# Fitting a nanobody to an actinomycete carrier domain

The chemical problem at this site was a mixed surface: greasy helical side chains lay right beside acidic ones, so a binder had to cover the hydrocarbon without stranding the carboxylates. The target was a carrier domain-containing protein from Actinomycetes, possibly just one domain of it, and the binder was a nanobody. All structures and outcomes here were computed, so read them as likely but untested.

Target: MTTPDPELVAVLRRHLPELAEDTPIAEDTPLAELGLDSMRAVDLLFDIEDTFGVVLPDEALRADTFTSPAGLRAALDRARSGVSG

Starting nanobody: QVQLVESGGGLVQAGGTLKLSCAASGSLSDDARGAWYRQAPGKQRELVASILSEDLINYADSVKGRFTISKDNAENTLYLRMNSLKPEDTAVYYCKALERYDHRSLSYWGQGTQVTVSS

Computed backbone of the complex, before any changes:
Amino acid sequence: MTTPDPELVAVLRRHLPELAEDTPIAEDTPLAELGLDSMRAVDLLFDIEDTFGVVLPDEALRADTFTSPAGLRAALDRARSGVSG
Amino acid sequence: QVQLVESGGGLVQAGGTLKLSCAASGSLSDDARGAWYRQAPGKQRELVASILSEDLINYADSVKGRFTISKDNAENTLYLRMNSLKPEDTAVYYCKALERYDHRSLSYWGQGTQVTVSS
């Protein structure tokens, strides 16, 4: 079991203020269990786009993208690997 | 370059209504995302409402049912209609627009407009 990308974890913790700093965040942890609600998910999406310089499609909020760090990582990897020609 | 200018703030009695406008002075695509944030004295800035698309509109629980976000692409303007205002709504309100290019996003902020709700 590997831990999520440290940069991604730092962004996640900014949007989960009730989470103790020493509580580990595993790749498959349900983010709703850590306090991520629909409004925080929108704010998190904006923060990810700003932090990583990527575009996430609107469907990211409709899919399971924000269910766990693994979902976010997959979406981020897809955006970073690029469709640039 | 895009500049966002908020307007429509002011002093209003509790129970009143205000409509905030956020006009973009540059070119924004029709699929640019919009949001309103607010920052009350001594508090962190918080997301109040967002419109990512016609089908993806979100509100903070504290304003749900009272506030309505909308966008007019023809006028390049984002709106926040605030009904049933409470003293707790007193804050500086900021608009945010998120423009999307190819594989990048770029966000723009307004300078804010003060809303003060008196009891």

Numbering runs sequentially along each chain, not by an antibody scheme. Every substitution was made in the binder and judged against the incumbent, the best design so far.

## Design 1

R33P with A35P and L52V was likely a setback, and gave no reliable pose. All three original residues had touched target F46. R33, in CDR1, had also paired with target E49 and D58 and hydrogen-bonded to the backbone of target L56, which proline could not do.

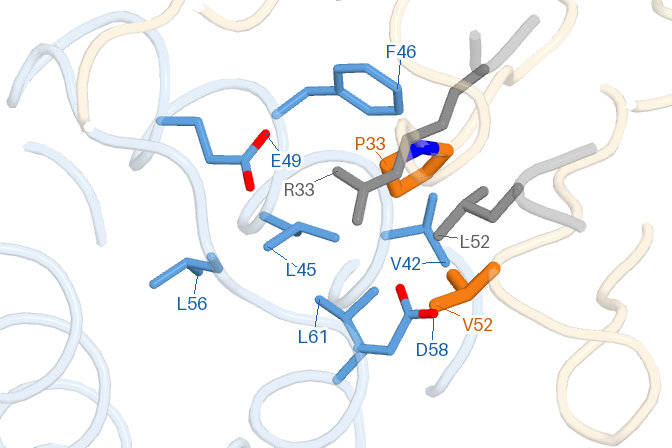
R33P and L52V near target F46, E49 and L61, with old side chains gray, new ones orange and target residues blue. Each close-up shows one of several predicted models, with close polar atoms joined by dashes; some don't hold up in repeat predictions, and the text doesn't count them.

## Design 2

L56P and S105K went in next, and predicted affinity worsened. Binder L56, in CDR2, had rested against target D58, L61 and R62, while S105, in CDR3, had grazed E49, V54 and V55. With the pose uncertain, neither substitution could be singled out.

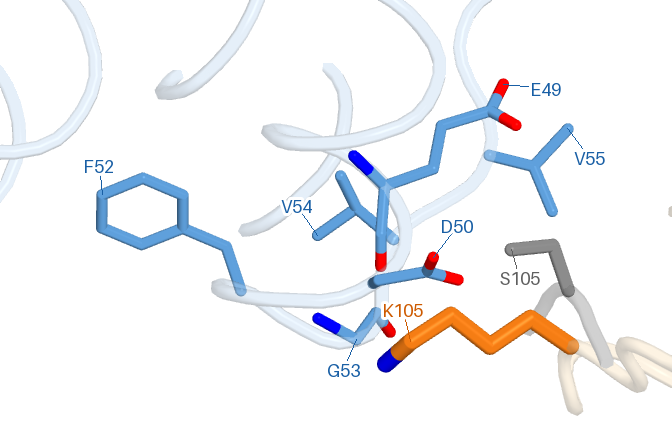
S105K overlaid on the earlier pose, near target E49, V54 and V55.

## Design 3

The short version for N58I with H103F: likely no change. I58 kept target V42 but lost M39, and F103 traded G82 and V83 for glancing contact with G53 and V54. Gains at binder L52 and K96 may have offset the losses, including some at binder L56. The incumbent stayed.

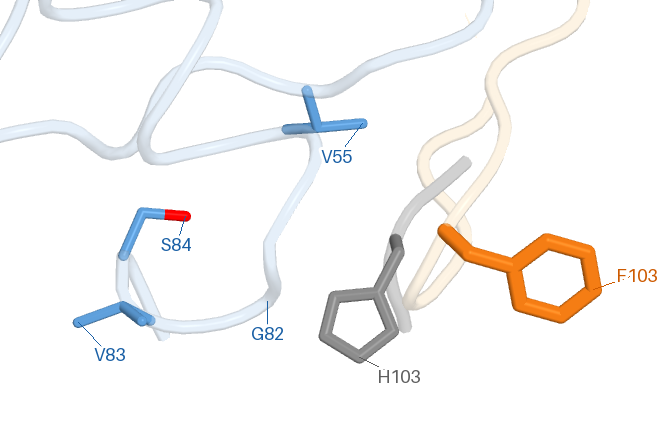
H103F with target V55, G82 and V83.

## Design 4

When R33H and R100H were introduced, predicted binding declined and no dependable pose emerged. Both arginines had formed salt bridges with target D58. Histidine, shorter and mostly neutral, probably could not reproduce R33's wider polar network.

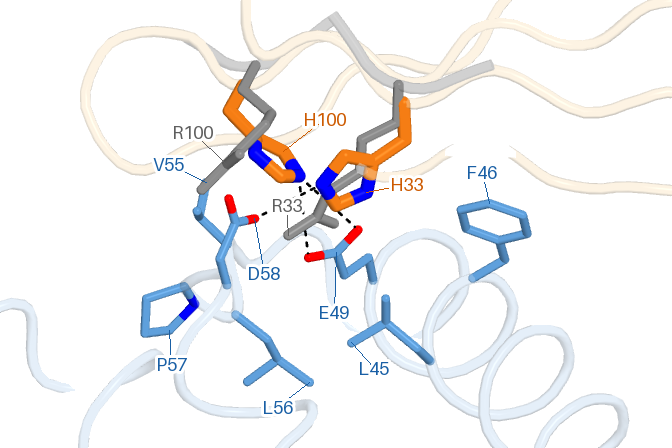
R33H and R100H near target E49, V55 and D58.

## Design 5

R33V with R104L was likely a step backward, with no settled placement. Binder R104 had only brushed target G53 and V55, so the likelier cause was valine's inability to replace R33's salt bridges.

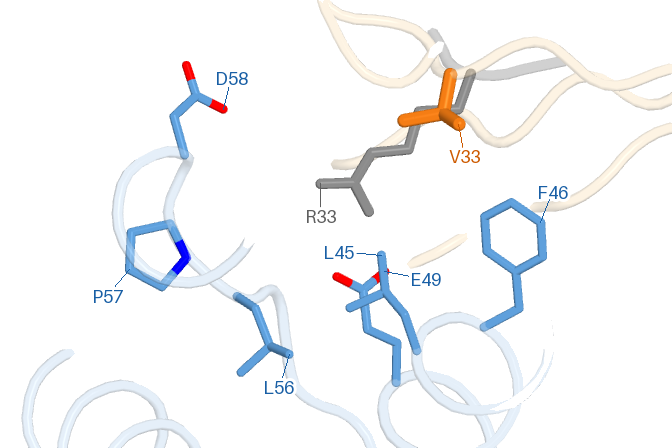
R33V near target F46, E49 and D58.

## Design 6

With L52G and R100L, predicted affinity fell and the pose became unclear. Glycine removed the CDR2 side chain that had covered target F46 and L61, plausibly leaving a gap. Leucine removed R100's charge, which had paired with target D58.

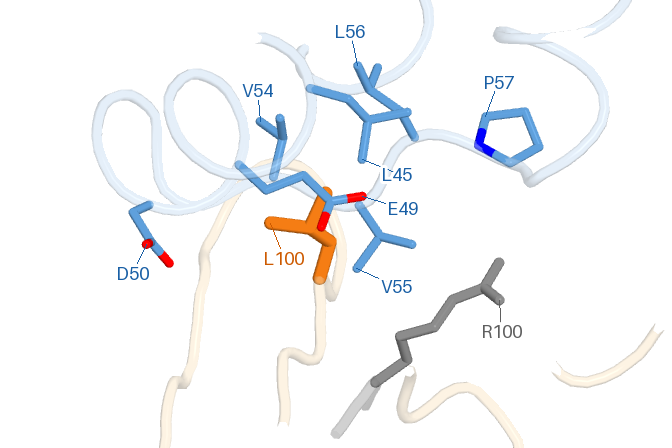
R100L overlaid on the earlier pose, near target V55 and L56.

## Design 7

In short, R33T with D55L and Y101F likely bound far worse. No trustworthy pose remained. Binder D55 could no longer pair with target R62, nor R33 with its acids; Y101 had made no steady contact. The contacts did not explain the size of the drop.

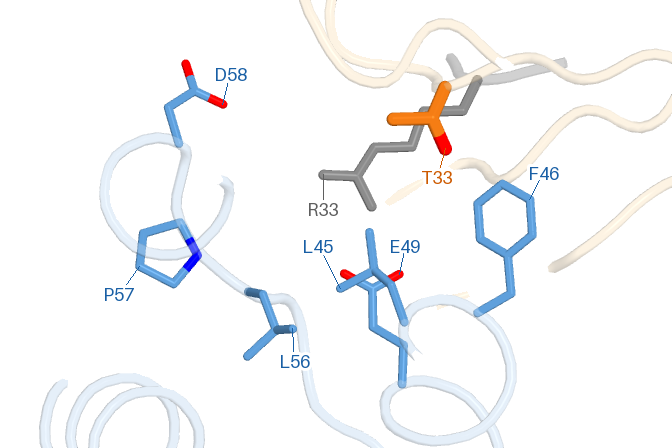
R33T near target F46, E49 and D58.

## Design 8

When D55P and S107R were introduced, predicted binding held steady, so the incumbent stayed. P55 lost the salt bridge to target R62, and binder H103 lost its contacts. Meanwhile R107 settled against target D50, and binder S53 gained a backbone hydrogen bond to D58. The D55 bridge therefore looked replaceable.

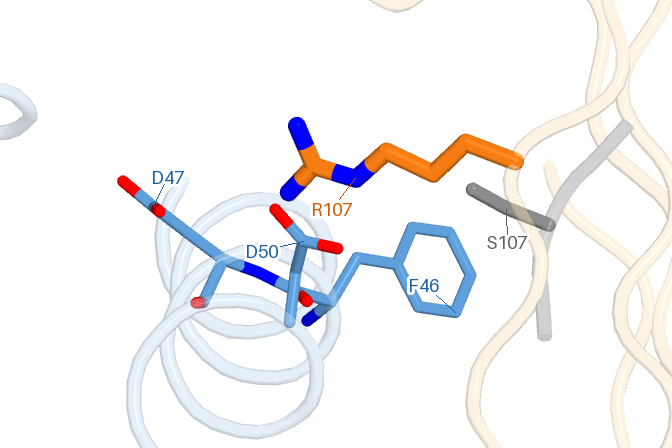
S107R near target F46, D47 and D50.

## Design 9

S50R with L56K was likely a large setback, and the model could not place the binder reliably. Binder S50 had just reached target V42, and binder L56 had lain against L61 and R62. Long cations probably suited neither the greasy patch nor the neighboring arginine.

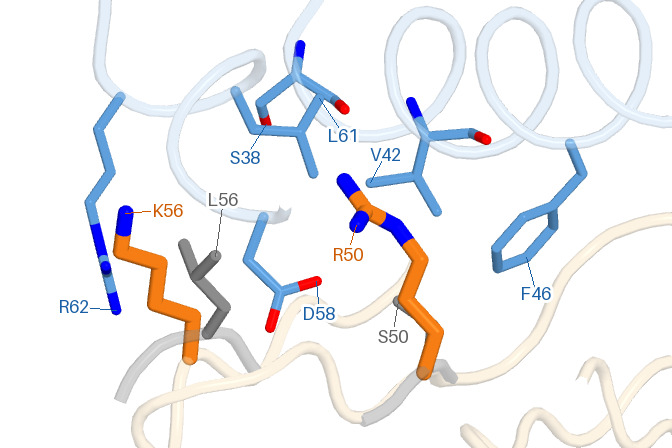
S50R and L56K overlaid on the earlier pose, near target V42, L61 and R62.

## Design 10

Next came R33W with R100L. Predicted affinity worsened, with no clear pose. Both new side chains offered hydrophobic surface, but neither could replace the arginines' charge pairing with target E49 or D58.

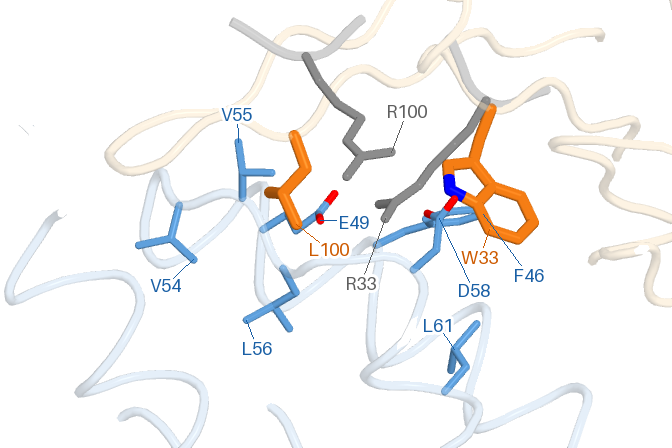
R33W and R100L overlaid on the earlier pose, near target F46, E49 and D58.

## Design 11

The short version for N58F with S105A: likely better binding. This became the incumbent. F58, in CDR2, exchanged target M39 for L61 while keeping V42, so a ring now spanned two aliphatic side chains. A105 moved from slight contact to sitting against target E49 and V54, with a backbone-to-backbone hydrogen bond to G53. Binder R33, L52 and K96 also gained nonpolar contacts. Either substitution could have driven the gain.

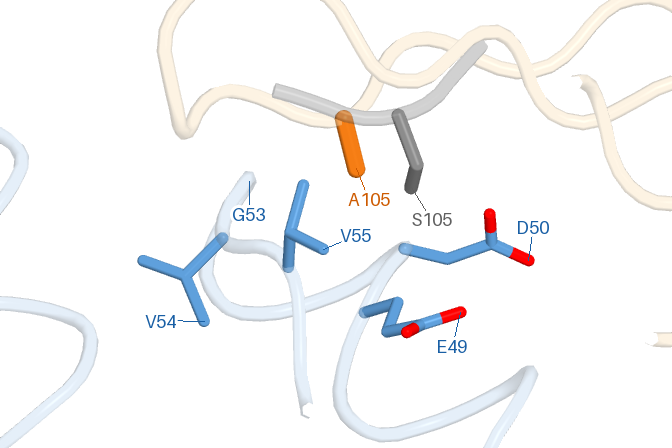
S105A near target E49, G53 and V54.

## Design 12

When S50N and R100L entered the incumbent, predicted binding declined sharply and the pose was unresolved. Binder S50 had by then come up against target F46, where a larger amide may have fit poorly. Leucine again removed R100's bridge to target D58.

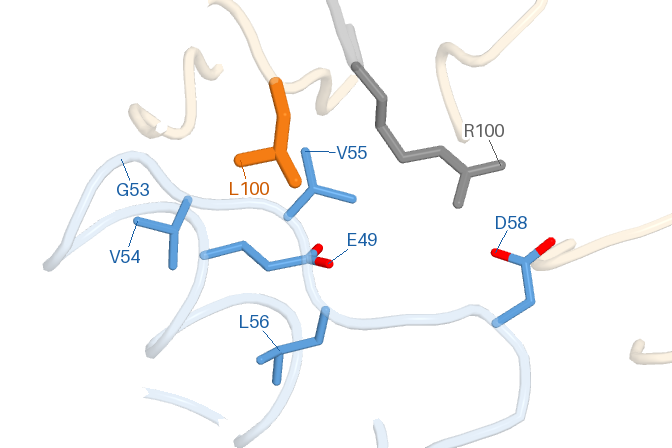
R100L overlaid on the earlier pose, near target V55 and D58.

## Design 13

S53T with R100D was likely an improvement, and both were kept. D100 still touched target V55, but both arginine bridges to D58, from R100 and R33, disappeared. T53 lightly touched target D58 and L61, while binder L52 gained L45 and F58 gained S38.

Better packing may have outweighed the lost contacts, though that was no full explanation. Position 100 evidently did not need a positive charge, so the earlier losses could not simply be blamed on removing it.

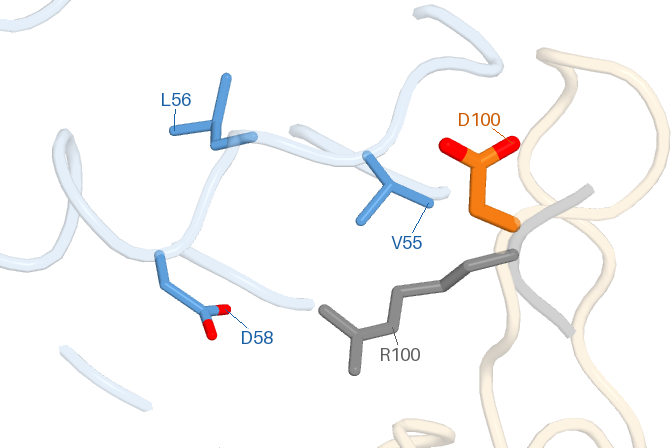
R100D near target V55, L56 and D58.

## Design 14

With G34V, L56M and A105S, predicted affinity improved, and all three were carried forward. Like the glycine before it, V34 only skimmed target F46. Flexible M56 reached both target L61 and R62, where leucine had by then touched only L61. The restored S105 kept the bond to G53 and added one to the backbone of E49, something alanine's side chain could not offer. Credit could not be divided among them.

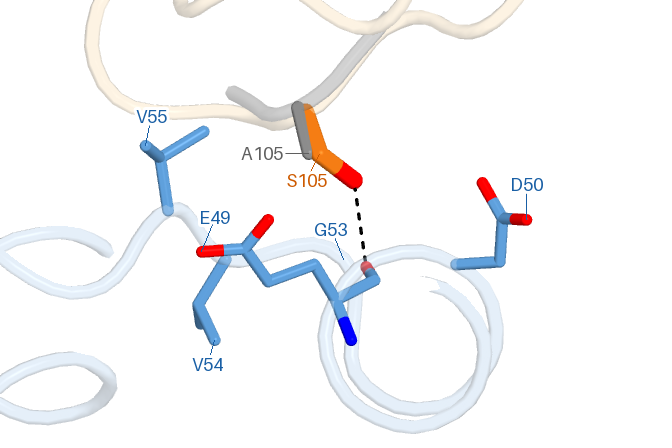
A105S near target E49, G53 and V54.

## Design 15

The verdict on R33F with A35S: likely much worse binding, without a credible pose. Phenylalanine could supply neither R33's salt bridge to target E49 nor its bond to the backbone of target L56. Serine put a hydroxyl where A35's methyl had met F46.

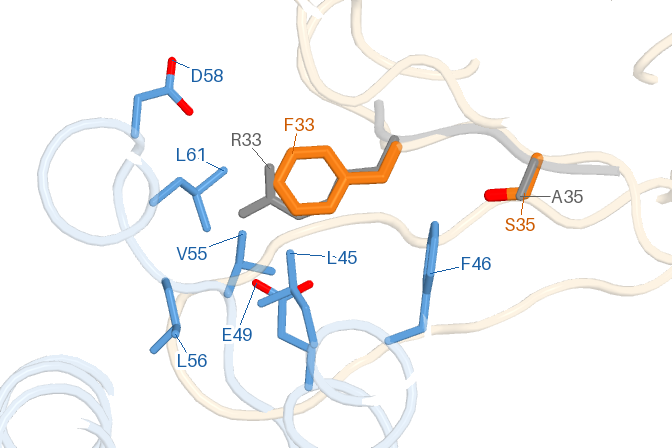
R33F and A35S overlaid on the earlier pose, near target F46, E49 and L56.

## Design 16

When S50H, D55W and L98F were introduced, predicted binding dropped steeply. Binder S50 had skirted target V42 and F46, L98 had touched F46 and E49, and D55 had paired with R62. Three bulky rings may have crowded the interface, but the pose was too uncertain to tell.

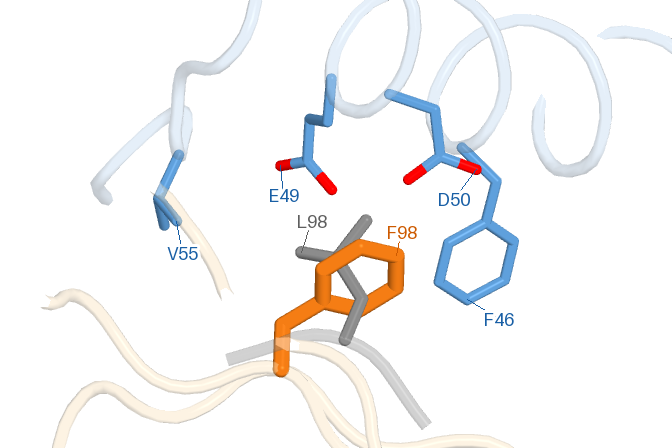
L98F near target F46, E49 and D50.

## Design 17

V34N with S50E was likely a major setback. N34 lost its faint contact with target F46, and binder L52 shifted from F46 to L61. E50 pressed against target V42 and F46, suggesting a carboxylate buried without a partner.

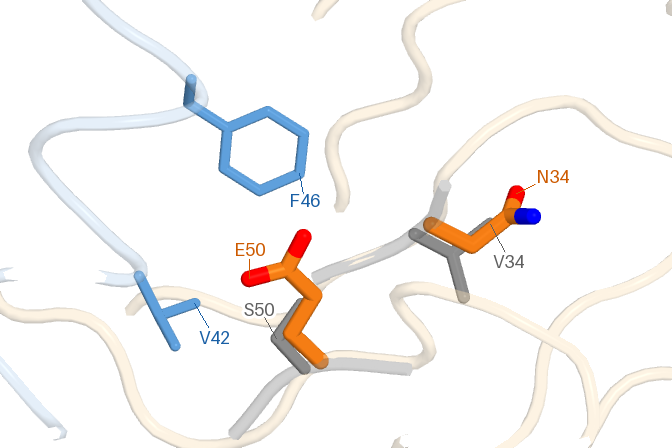
S50E and V34N near target V42 and F46.

## Design 18

With R33Y and S50P, predicted affinity worsened greatly. Y33 kept target F46 and hydrogen-bonded to D58, but lost the E49 bridge and the backbone bond to target L56. P50 touched target M39, V42 and F46, while binder L52 lost L45 and K96 lost F46. The new contacts apparently did not make up for the old ones.

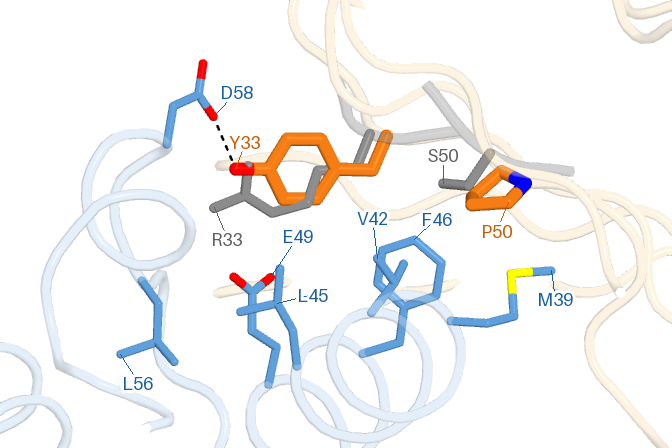
R33Y and S50P near target V42, F46, E49 and D58.

## What this target wanted

The best design was design 14, predicted to bind far better than the start. It carried G34V, S53T, L56M, N58F and R100D.

Final sequence: QVQLVESGGGLVQAGGTLKLSCAASGSLSDDARVAWYRQAPGKQRELVASILTEDMIFYADSVKGRFTISKDNAENTLYLRMNSLKPEDTAVYYCKALEDYDHRSLSYWGQGTQVTVSS

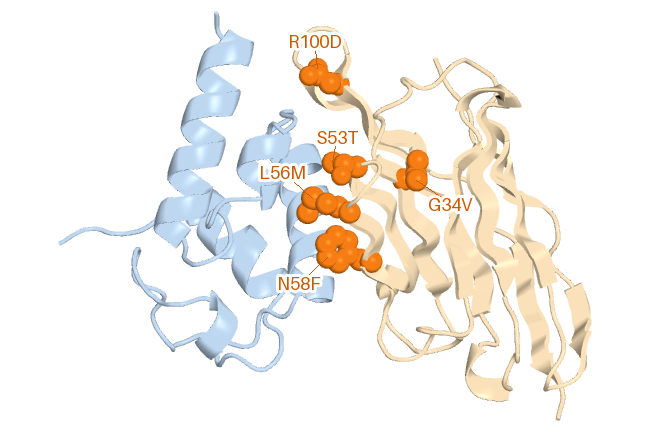
The final complex, with target pale blue, binder pale orange and side chains that differ from the start as orange spheres.

The predictions favored nonpolar cover over the target's helical patch: binder A35, L52 and L98 on F46, L47 and F58 on V42, and M56 on L61. Around it they favored matched polar groups: binder R33 with target E49 and the L56 backbone, K96 and S107 with D50, Y37 with D43, and a small residue at 105 lying along G53. The D55 bridge to target R62 and the positive charge at binder 100 appeared negotiable.

They argued against replacing binder R33 or S50. Every design that changed either did worse, and far worse for S50, although other substitutions always came along. Keeping arginine at 33 and serine at 50, and avoiding unpaired charge against target V42 and F46, was the safest reading.